The target is a bacterial DUF4287 domain-containing protein. Its binding site spans an N-terminal loop and several helices, where aromatic side chains lie beside a basic patch.

Target sequence: MRADYWNVTDEQVVEKTGHPLAHWKSVLDAFGASSKKSNESVEHLQNEHGVPRYWARTLVTWRQKQD

Starting minibinder, 94 residues: PPTAREAFEEMFRLAKEDMELMMRYARRVAKRMSLGERKRLLRGLFEQVKKRRGGLSIKEMYVARGMMDAVADVFGVEVDKEVLDYFDDVLENQ

Modelled complex:
């Protein structure tokens, strides 16, 4: 398996976070993640959405790689 | 207990293969360590990243950043702002 950890599926993301990737894309886009440093976005997911740190990092990195 | 170099080598190898495998190894390492020892090891892992920077690809730097957060989660410690800023500067400087 080629394990870029940010290459995640909806199934994995729902299992670990309770919501699919489209949900997290919307959250990050509304926050303005593309104009902020990565750690600000990670902290936003942790503090406002209750995402564990590693998964917050994963989602932020996933979103960055979409662009 | 492994040295920072030994831990980095194994954790980074595993993180490139499968971050879940890396986290299982990190749990075994942490099992015999105090909070203070975990904090020191986490900092040591960061120093290992810095020592190797010129030899790590951009993709490997992304893996290293994720590894630091995953290990911090397993160890129950926070990642220092200095560490996060280092990675943001390296990976997101345009």
């Amino acid at each position: 398996m080629r394990a870029d950890y940010w290459n995640v599926t909806d199934e994995q993301v729902v299992e670990k976070t309770g919501h699919p990737l489209a949900h997290w894309k919307s959250v990050l886009d509304a926050f303005g993640a593309s104009s902020k440093k990565s750690n600000e976005s990670v902290e936003h997911l942790q503090n406002e959405h209750g995402v564990p740190r590693y998964w917050a990092r994963t989602l932020v990195t996933w979103r960055q790689k979409q662009d | 207990p492994p040295t920072a170099r030994e831990a980095f080598e194994e954790m980074f190898r595993l993180a490139k293969e499968d971050m879940e495998l890396m986290m299982r190894y990190a749990r075994r390492v942490a099992k015999r360590m105090s909070l203070g020892e975990r904090k020191r090891l986490l900092r040591g892992l960061f120093e290992q990243v810095k020592k190797r920077r010129g030899g790590l690809s951009i993709k490997e730097m992304y893996v290293a950043r994720g590894m630091m957060d995953a290990v911090a989660d397993v160890f129950g410690v926070e990642v220092d702002k200095e560490v996060l800023d280092y990675f943001d500067d390296v990976l997101e400087n345009q």

At the start, binder helix 4 ran across the site, with D69 pairing with target R53 and R57, and Y62 lying against target W6, T61 and K65. On helix 2, M19 and M23 covered target Y54, while L84 and E92 of helix 5 met target N39 and S38, respectively. All structures and binding effects described here come from computation, not experiment. Each mutant was built on, and compared with, the best design so far, called the working design.

## Mutant 1: L42F/R52H

Predicted affinity rose with L42F/R52H. Both positions lie on binder helix 3, and neither made a lasting target contact before or after. Elsewhere, binder D73 and V79 gained contacts with target R53, while binder Y62, V63 and E92 gave some up. The effect may have been indirect, through the way the helices settled, and cannot be assigned to either mutation. Both were carried forward.

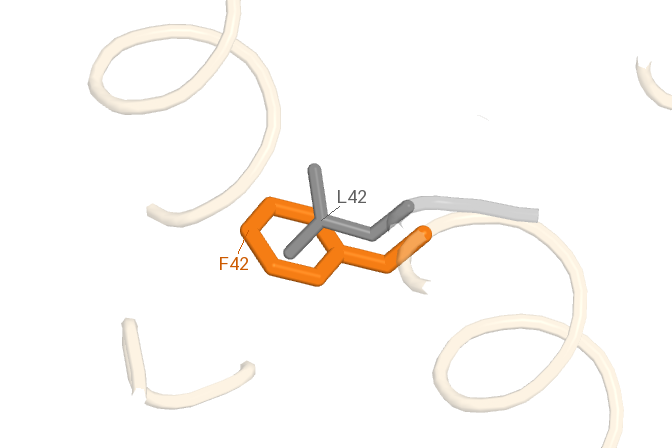
Binder mutation L42F, with the old side chain gray and the new one orange; target residues are blue in close-ups, but none is near enough to appear here. Dashes in these pictures mark polar contacts in a single prediction; the description keeps to bonds found in a majority of the models.

## Mutant 2: R65K

R65K, on binder helix 4, was predicted to diminish binding sharply and was dropped. The arginine had hydrogen-bonded to target S38 and rested against target R57 despite their like charges. With lysine, the complex could not be modelled reliably, so there were no new contacts to interpret. Perhaps lysine kept the repulsion while lacking the flat guanidinium group that lets arginines stack.

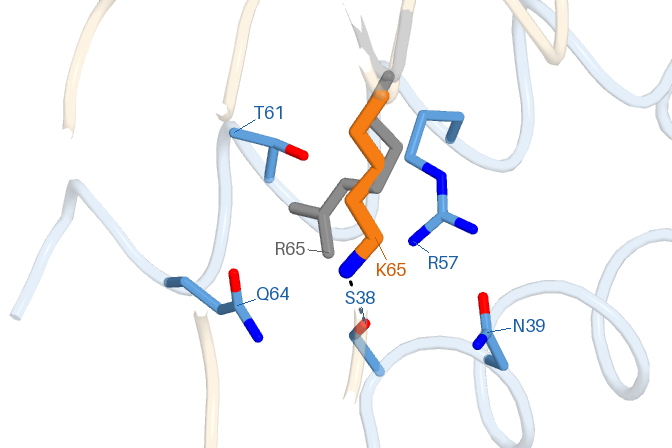
Binder mutation R65K with target S38, N39, R57, T61 and Q64.

## Mutant 3: R65Q

R65Q left predicted binding essentially unchanged. Glutamine stayed against target R57, losing the hydrogen bond to target S38 but also removing a positive charge from a basic neighborhood. Those effects may have cancelled, and evidently arginine itself was not required. The working design stayed as it was.

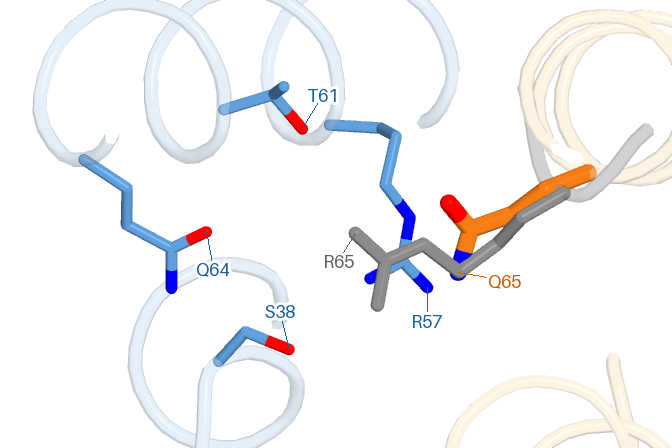
Binder mutation R65Q with target S38, R57, T61 and Q64.

## Mutant 4: K59R/V79R

With K59R/V79R, predicted affinity fell. On binder helix 4, R59 preserved the salt bridge to target D4 and reached W6, but came close to the positive charge of target R2. In a binder loop, R79 lost the contact valine had made with target R53. Charge repulsion at either position could have contributed, and neither mutation was kept.

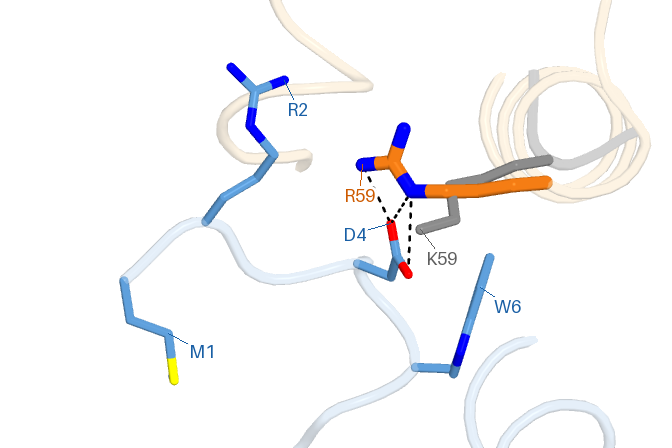
Binder mutation K59R beside target M1, R2, D4 and W6.

## Mutant 5: V79D

Predicted affinity held about level with V79D. The aspartate remained against target R53 and formed a salt bridge with it, but binder R65 and E92 lost hydrogen bonds to target S38, and binder Y62 left target T61. Those losses, or the cost of desolvating a carboxylate, may have offset the new pairing. Valine was retained.

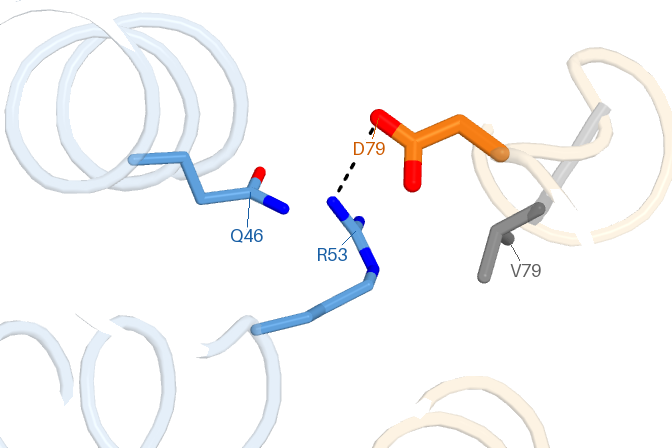
Binder mutation V79D with target Q46 and R53.

## Mutant 6: E60Y/V79T

E60Y/V79T reduced predicted binding and was set aside. Position 60, on binder helix 4, had no persistent target contact as either residue. Threonine at 79, although shaped like valine, lost touch with target R53. That loss is a plausible cause, but removing the negative charge of E60 could also have mattered.

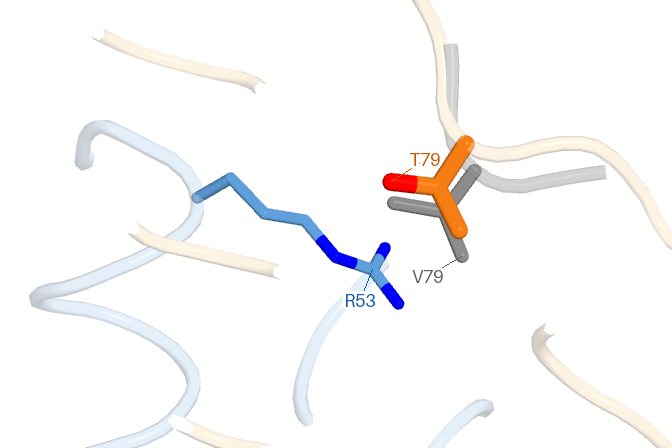
Binder mutation V79T next to target R53.

## Mutant 7: R65Q/D88S

R65Q/D88S was predicted to boost binding and became the working design. Q65 again lay against target R57 without the like charge. On binder helix 5, D88 had hydrogen-bonded to target N39; serine only grazed target K37 and N39, and the backbone of binder L84 gained a hydrogen bond to N39. Since R65Q alone had been neutral, the gain probably came from D88S or the combination, perhaps because the smaller residue let helix 5 settle differently.

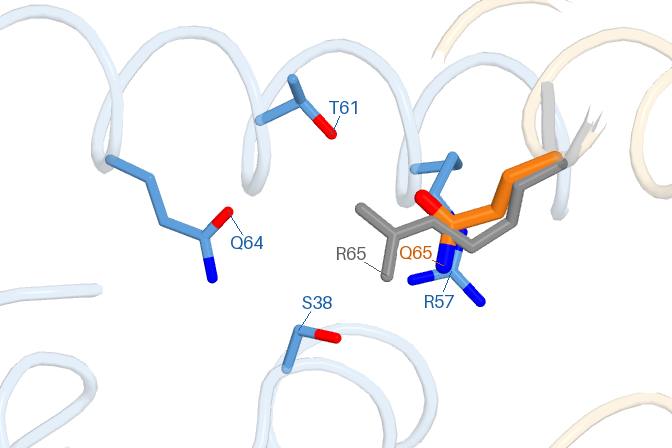
Binder mutation R65Q among target S38, R57, T61 and Q64.

## Mutant 8: M19D/K59Y

Predicted affinity fell steeply with M19D/K59Y, and the pair was discarded. Binder M19 had nestled against target Y5 and Y54; aspartate hydrogen-bonded to Y54 but lost Y5. Binder Y59 touched target A3, giving up lysine's contact with W6 and its salt bridge to D4. Placing a charge against aromatic rings was likely costly, although the two mutations were not separated.

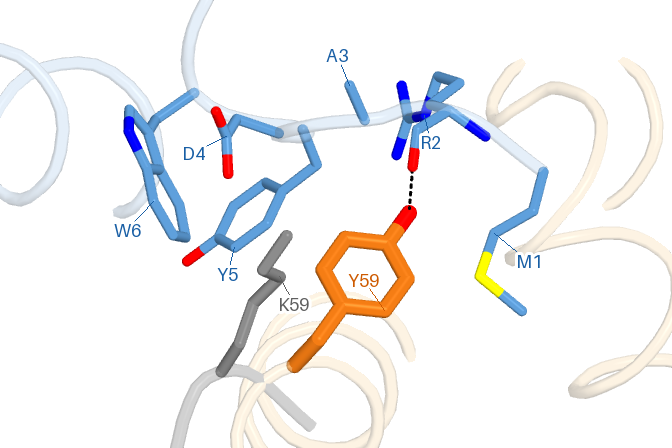
Binder mutation K59Y with target residues M1 through W6.

## Mutant 9: E20D/S88H

E20D/S88H made no appreciable difference to predicted binding. On binder helix 2, E20 had only brushed target K16 and W55, and the shorter aspartate made no lasting contact. Binder H88 leaned against target K37, which serine had scarcely reached. These peripheral changes seem to have been minor or offsetting, and neither was adopted.

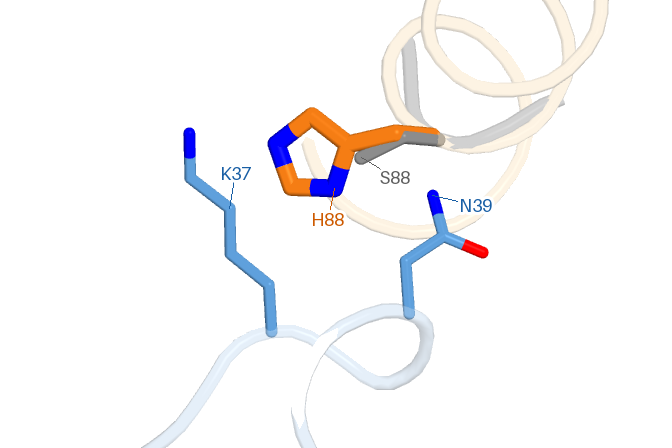
Binder mutation S88H with target K37 and N39.

## Mutant 10: L84K

Predicted binding was improved by L84K, on binder helix 5. Lysine preserved both the packing and the backbone hydrogen bond with target N39, and added a salt bridge to target E43. Its methylene chain apparently stood in for leucine while its amine reached the acid. Binder D73 also gained contact with target P52. The mutation joined the working design.

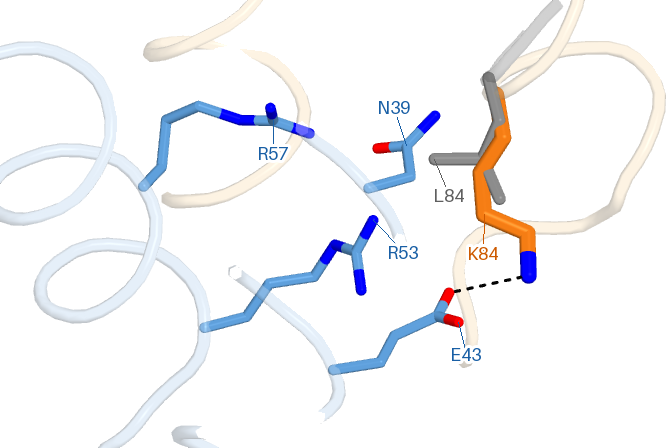
Binder mutation L84K with target N39, E43, R53 and R57.

## Mutant 11: V63A/E92S

V63A/E92S lowered predicted affinity and was not kept. Position 63, on binder helix 4, only skimmed target Y5 as either residue. Binder E92 had hydrogen-bonded to the backbone and side chain of target S38, and serine lost that hold. Binder M23, K59 and Y62 also lost packing contacts. The shortened side chain at 92 seems the likelier cause, with loosening spreading across the interface.

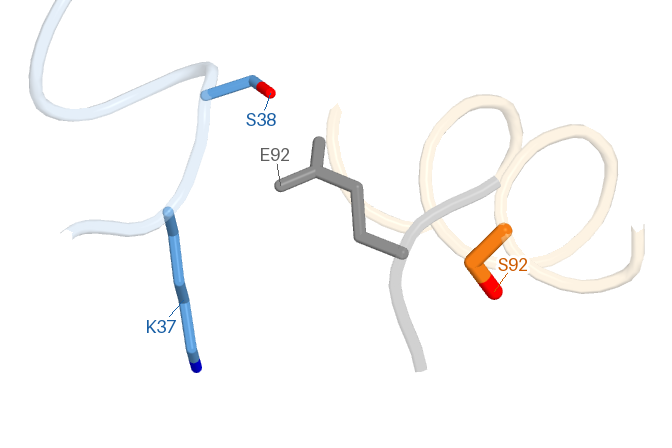
Binder mutation E92S beside target K37 and S38.

## Mutant 12: E17N/K84Y

E17N/K84Y greatly reduced predicted binding. Position 17, on binder helix 1, stayed in marginal contact with target R2. Binder Y84 maintained the interactions with target N39 but could not form the salt bridge to E43. This supports a role for positive charge at 84, though losing an acid near target R2 may have added to the drop. The working design was unchanged.

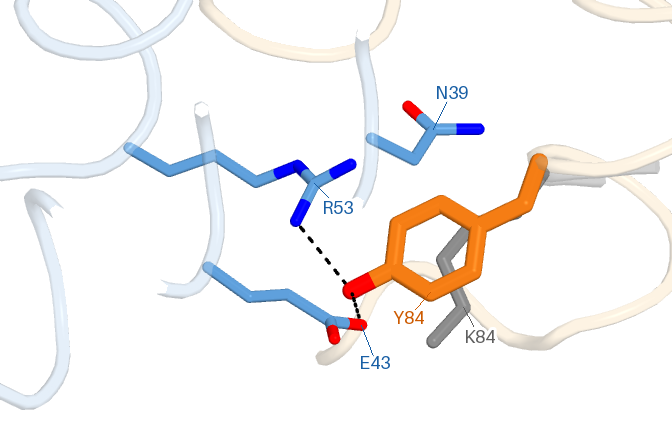
Binder mutation K84Y with target N39, E43 and R53.

## Mutant 13: M23P

M23P was predicted to diminish binding, so methionine stayed. Proline still touched target Y54, and binder M19 even gained contacts with target Y54, W55 and T58, while binder K84 lost its backbone hydrogen bond to target N39. The contacts alone do not clearly explain the decline. Proline lacks an amide hydrogen and may have strained helix 2.

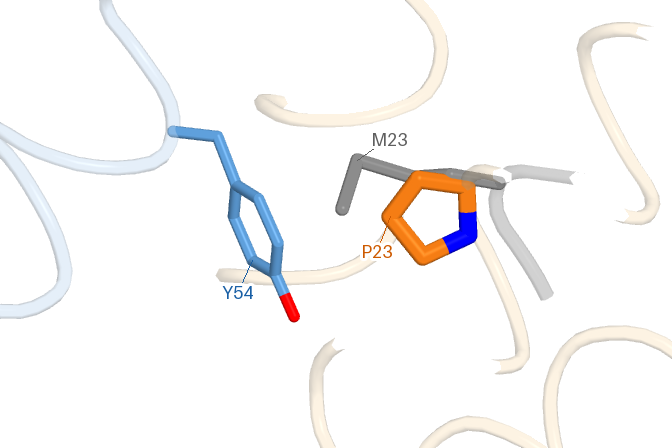
Binder mutation M23P next to target Y54.

## Mutant 14: D18Y/E20V

Predicted affinity fell with D18Y/E20V, and both mutations were left behind. Y18, in a binder loop, made only a glancing contact with target Q12, where aspartate had made none. Binder E20 by now formed a salt bridge with target K16, which valine removed. That loss may have outweighed a new hydrogen bond from binder Q65 to target R57, although D18Y could also have disturbed the loop.

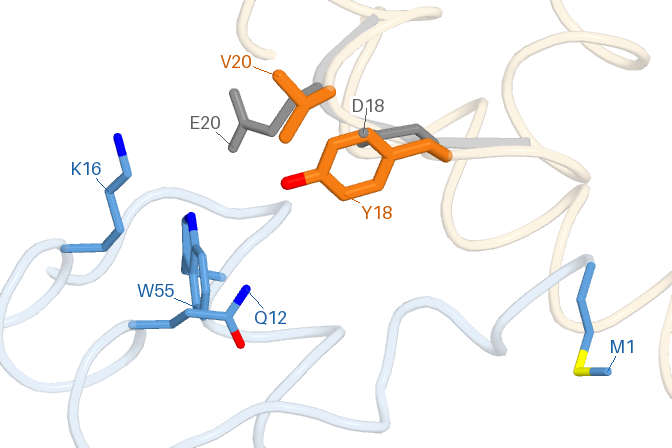
Binder mutations D18Y/E20V with target M1, Q12, K16 and W55.

## Mutant 15: N93Q

Predicted binding was about the same with N93Q. This position lies in the binder's C-terminal tail, and neither amide engaged the target consistently, so an extra methylene presumably had little to act on. Asparagine was retained.

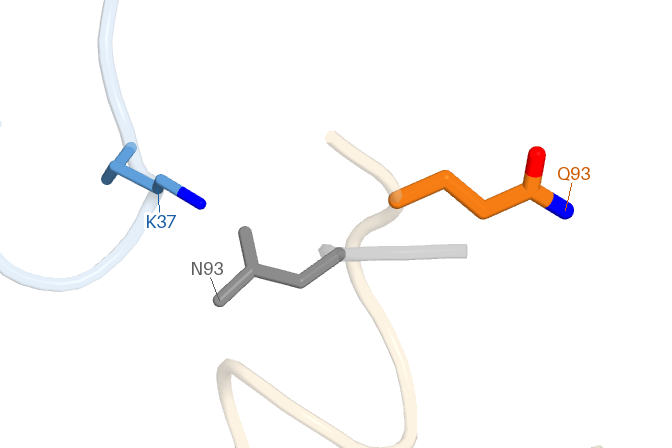
Binder mutation N93Q with target K37.

## Mutant 16: K59L

K59L left predicted affinity roughly where it was and was not adopted. Leucine lost the salt bridge to target D4 but still lay against that residue and added contact with target W6. Nonpolar packing may have compensated for the ion pair. In hindsight, losing this bridge was probably not enough to explain the large drop with M19D/K59Y.

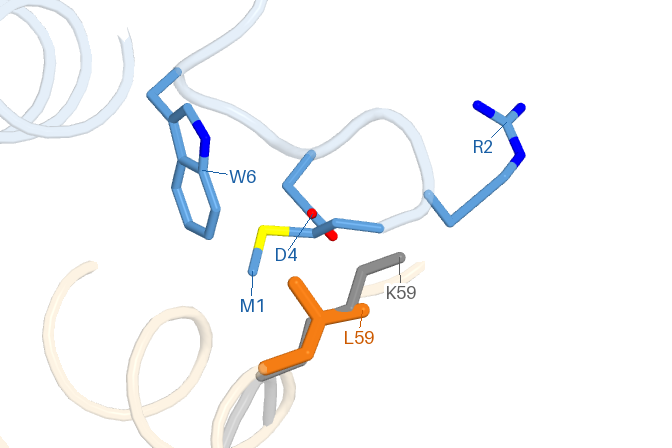
Binder mutation K59L beside target M1, R2, D4 and W6.

## Mutant 17: K16R/V63A

With K16R/V63A, predicted binding was effectively unchanged, and neither mutation was kept. On binder helix 1, R16 just reached target R2, which lysine had not. Binder A63 still skimmed target Y5, and binder K59 lost some contact with target D4. The tolerance of V63A here points further toward E92S as the costly part of V63A/E92S.

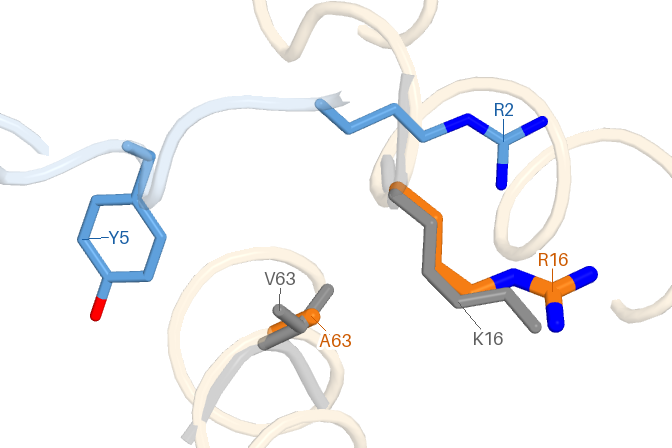
Binder mutations K16R/V63A with target R2 and Y5.

## The final design

The best design overall was mutant 10, carrying L42F/R52H/R65Q/L84K/D88S. Its predicted binding was greatly improved over the start, and its interface was modelled with confidence.

Final sequence: PPTAREAFEEMFRLAKEDMELMMRYARRVAKRMSLGERKRLFRGLFEQVKKHRGGLSIKEMYVAQGMMDAVADVFGVEVDKEVKDYFSDVLENQ

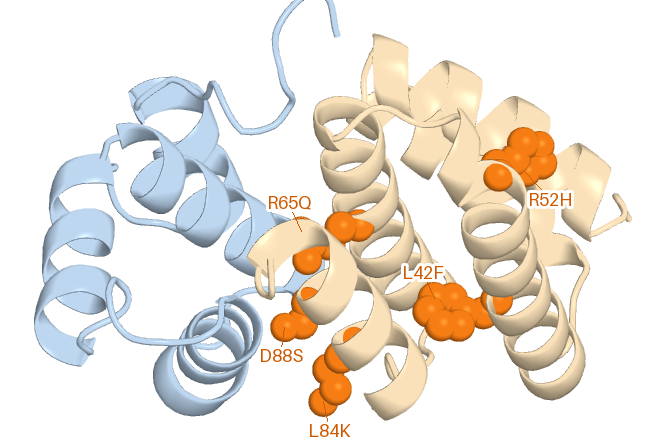
The whole final complex, with the target pale blue, the binder pale orange and side chains that differ from the start as orange spheres.

The predictions favor a binder that answers the target's basic patch with acids and its tyrosines with nonpolar side chains. At the center, binder D69 paired with target R53 and R57, D73 hydrogen-bonded to the backbone of target R53 and Y54, and Y62 covered target W6, T61 and K65. These binder positions were never mutated, so their importance is inferred from contacts. Binder M19, M23 and A70 supplied the nonpolar surface around target Y54.

Around that center, the models favor lysine at binder position 84 for target E43, glutamate at 92 for target S38, and probably an acid at 20 near target K16. Glutamine at 65 suited target R57, with a predicted gain when accompanied by serine at 88. Binder position 59 accepted lysine or leucine, and 79 accepted valine or aspartate, both of which stayed against target R53.

The predictions argue against lysine at binder position 65 and proline at 23. Less certainly, because the evidence came from paired mutations, they also disfavor aspartate at 19, arginine or threonine at 79, tyrosine at 84 and serine at 92.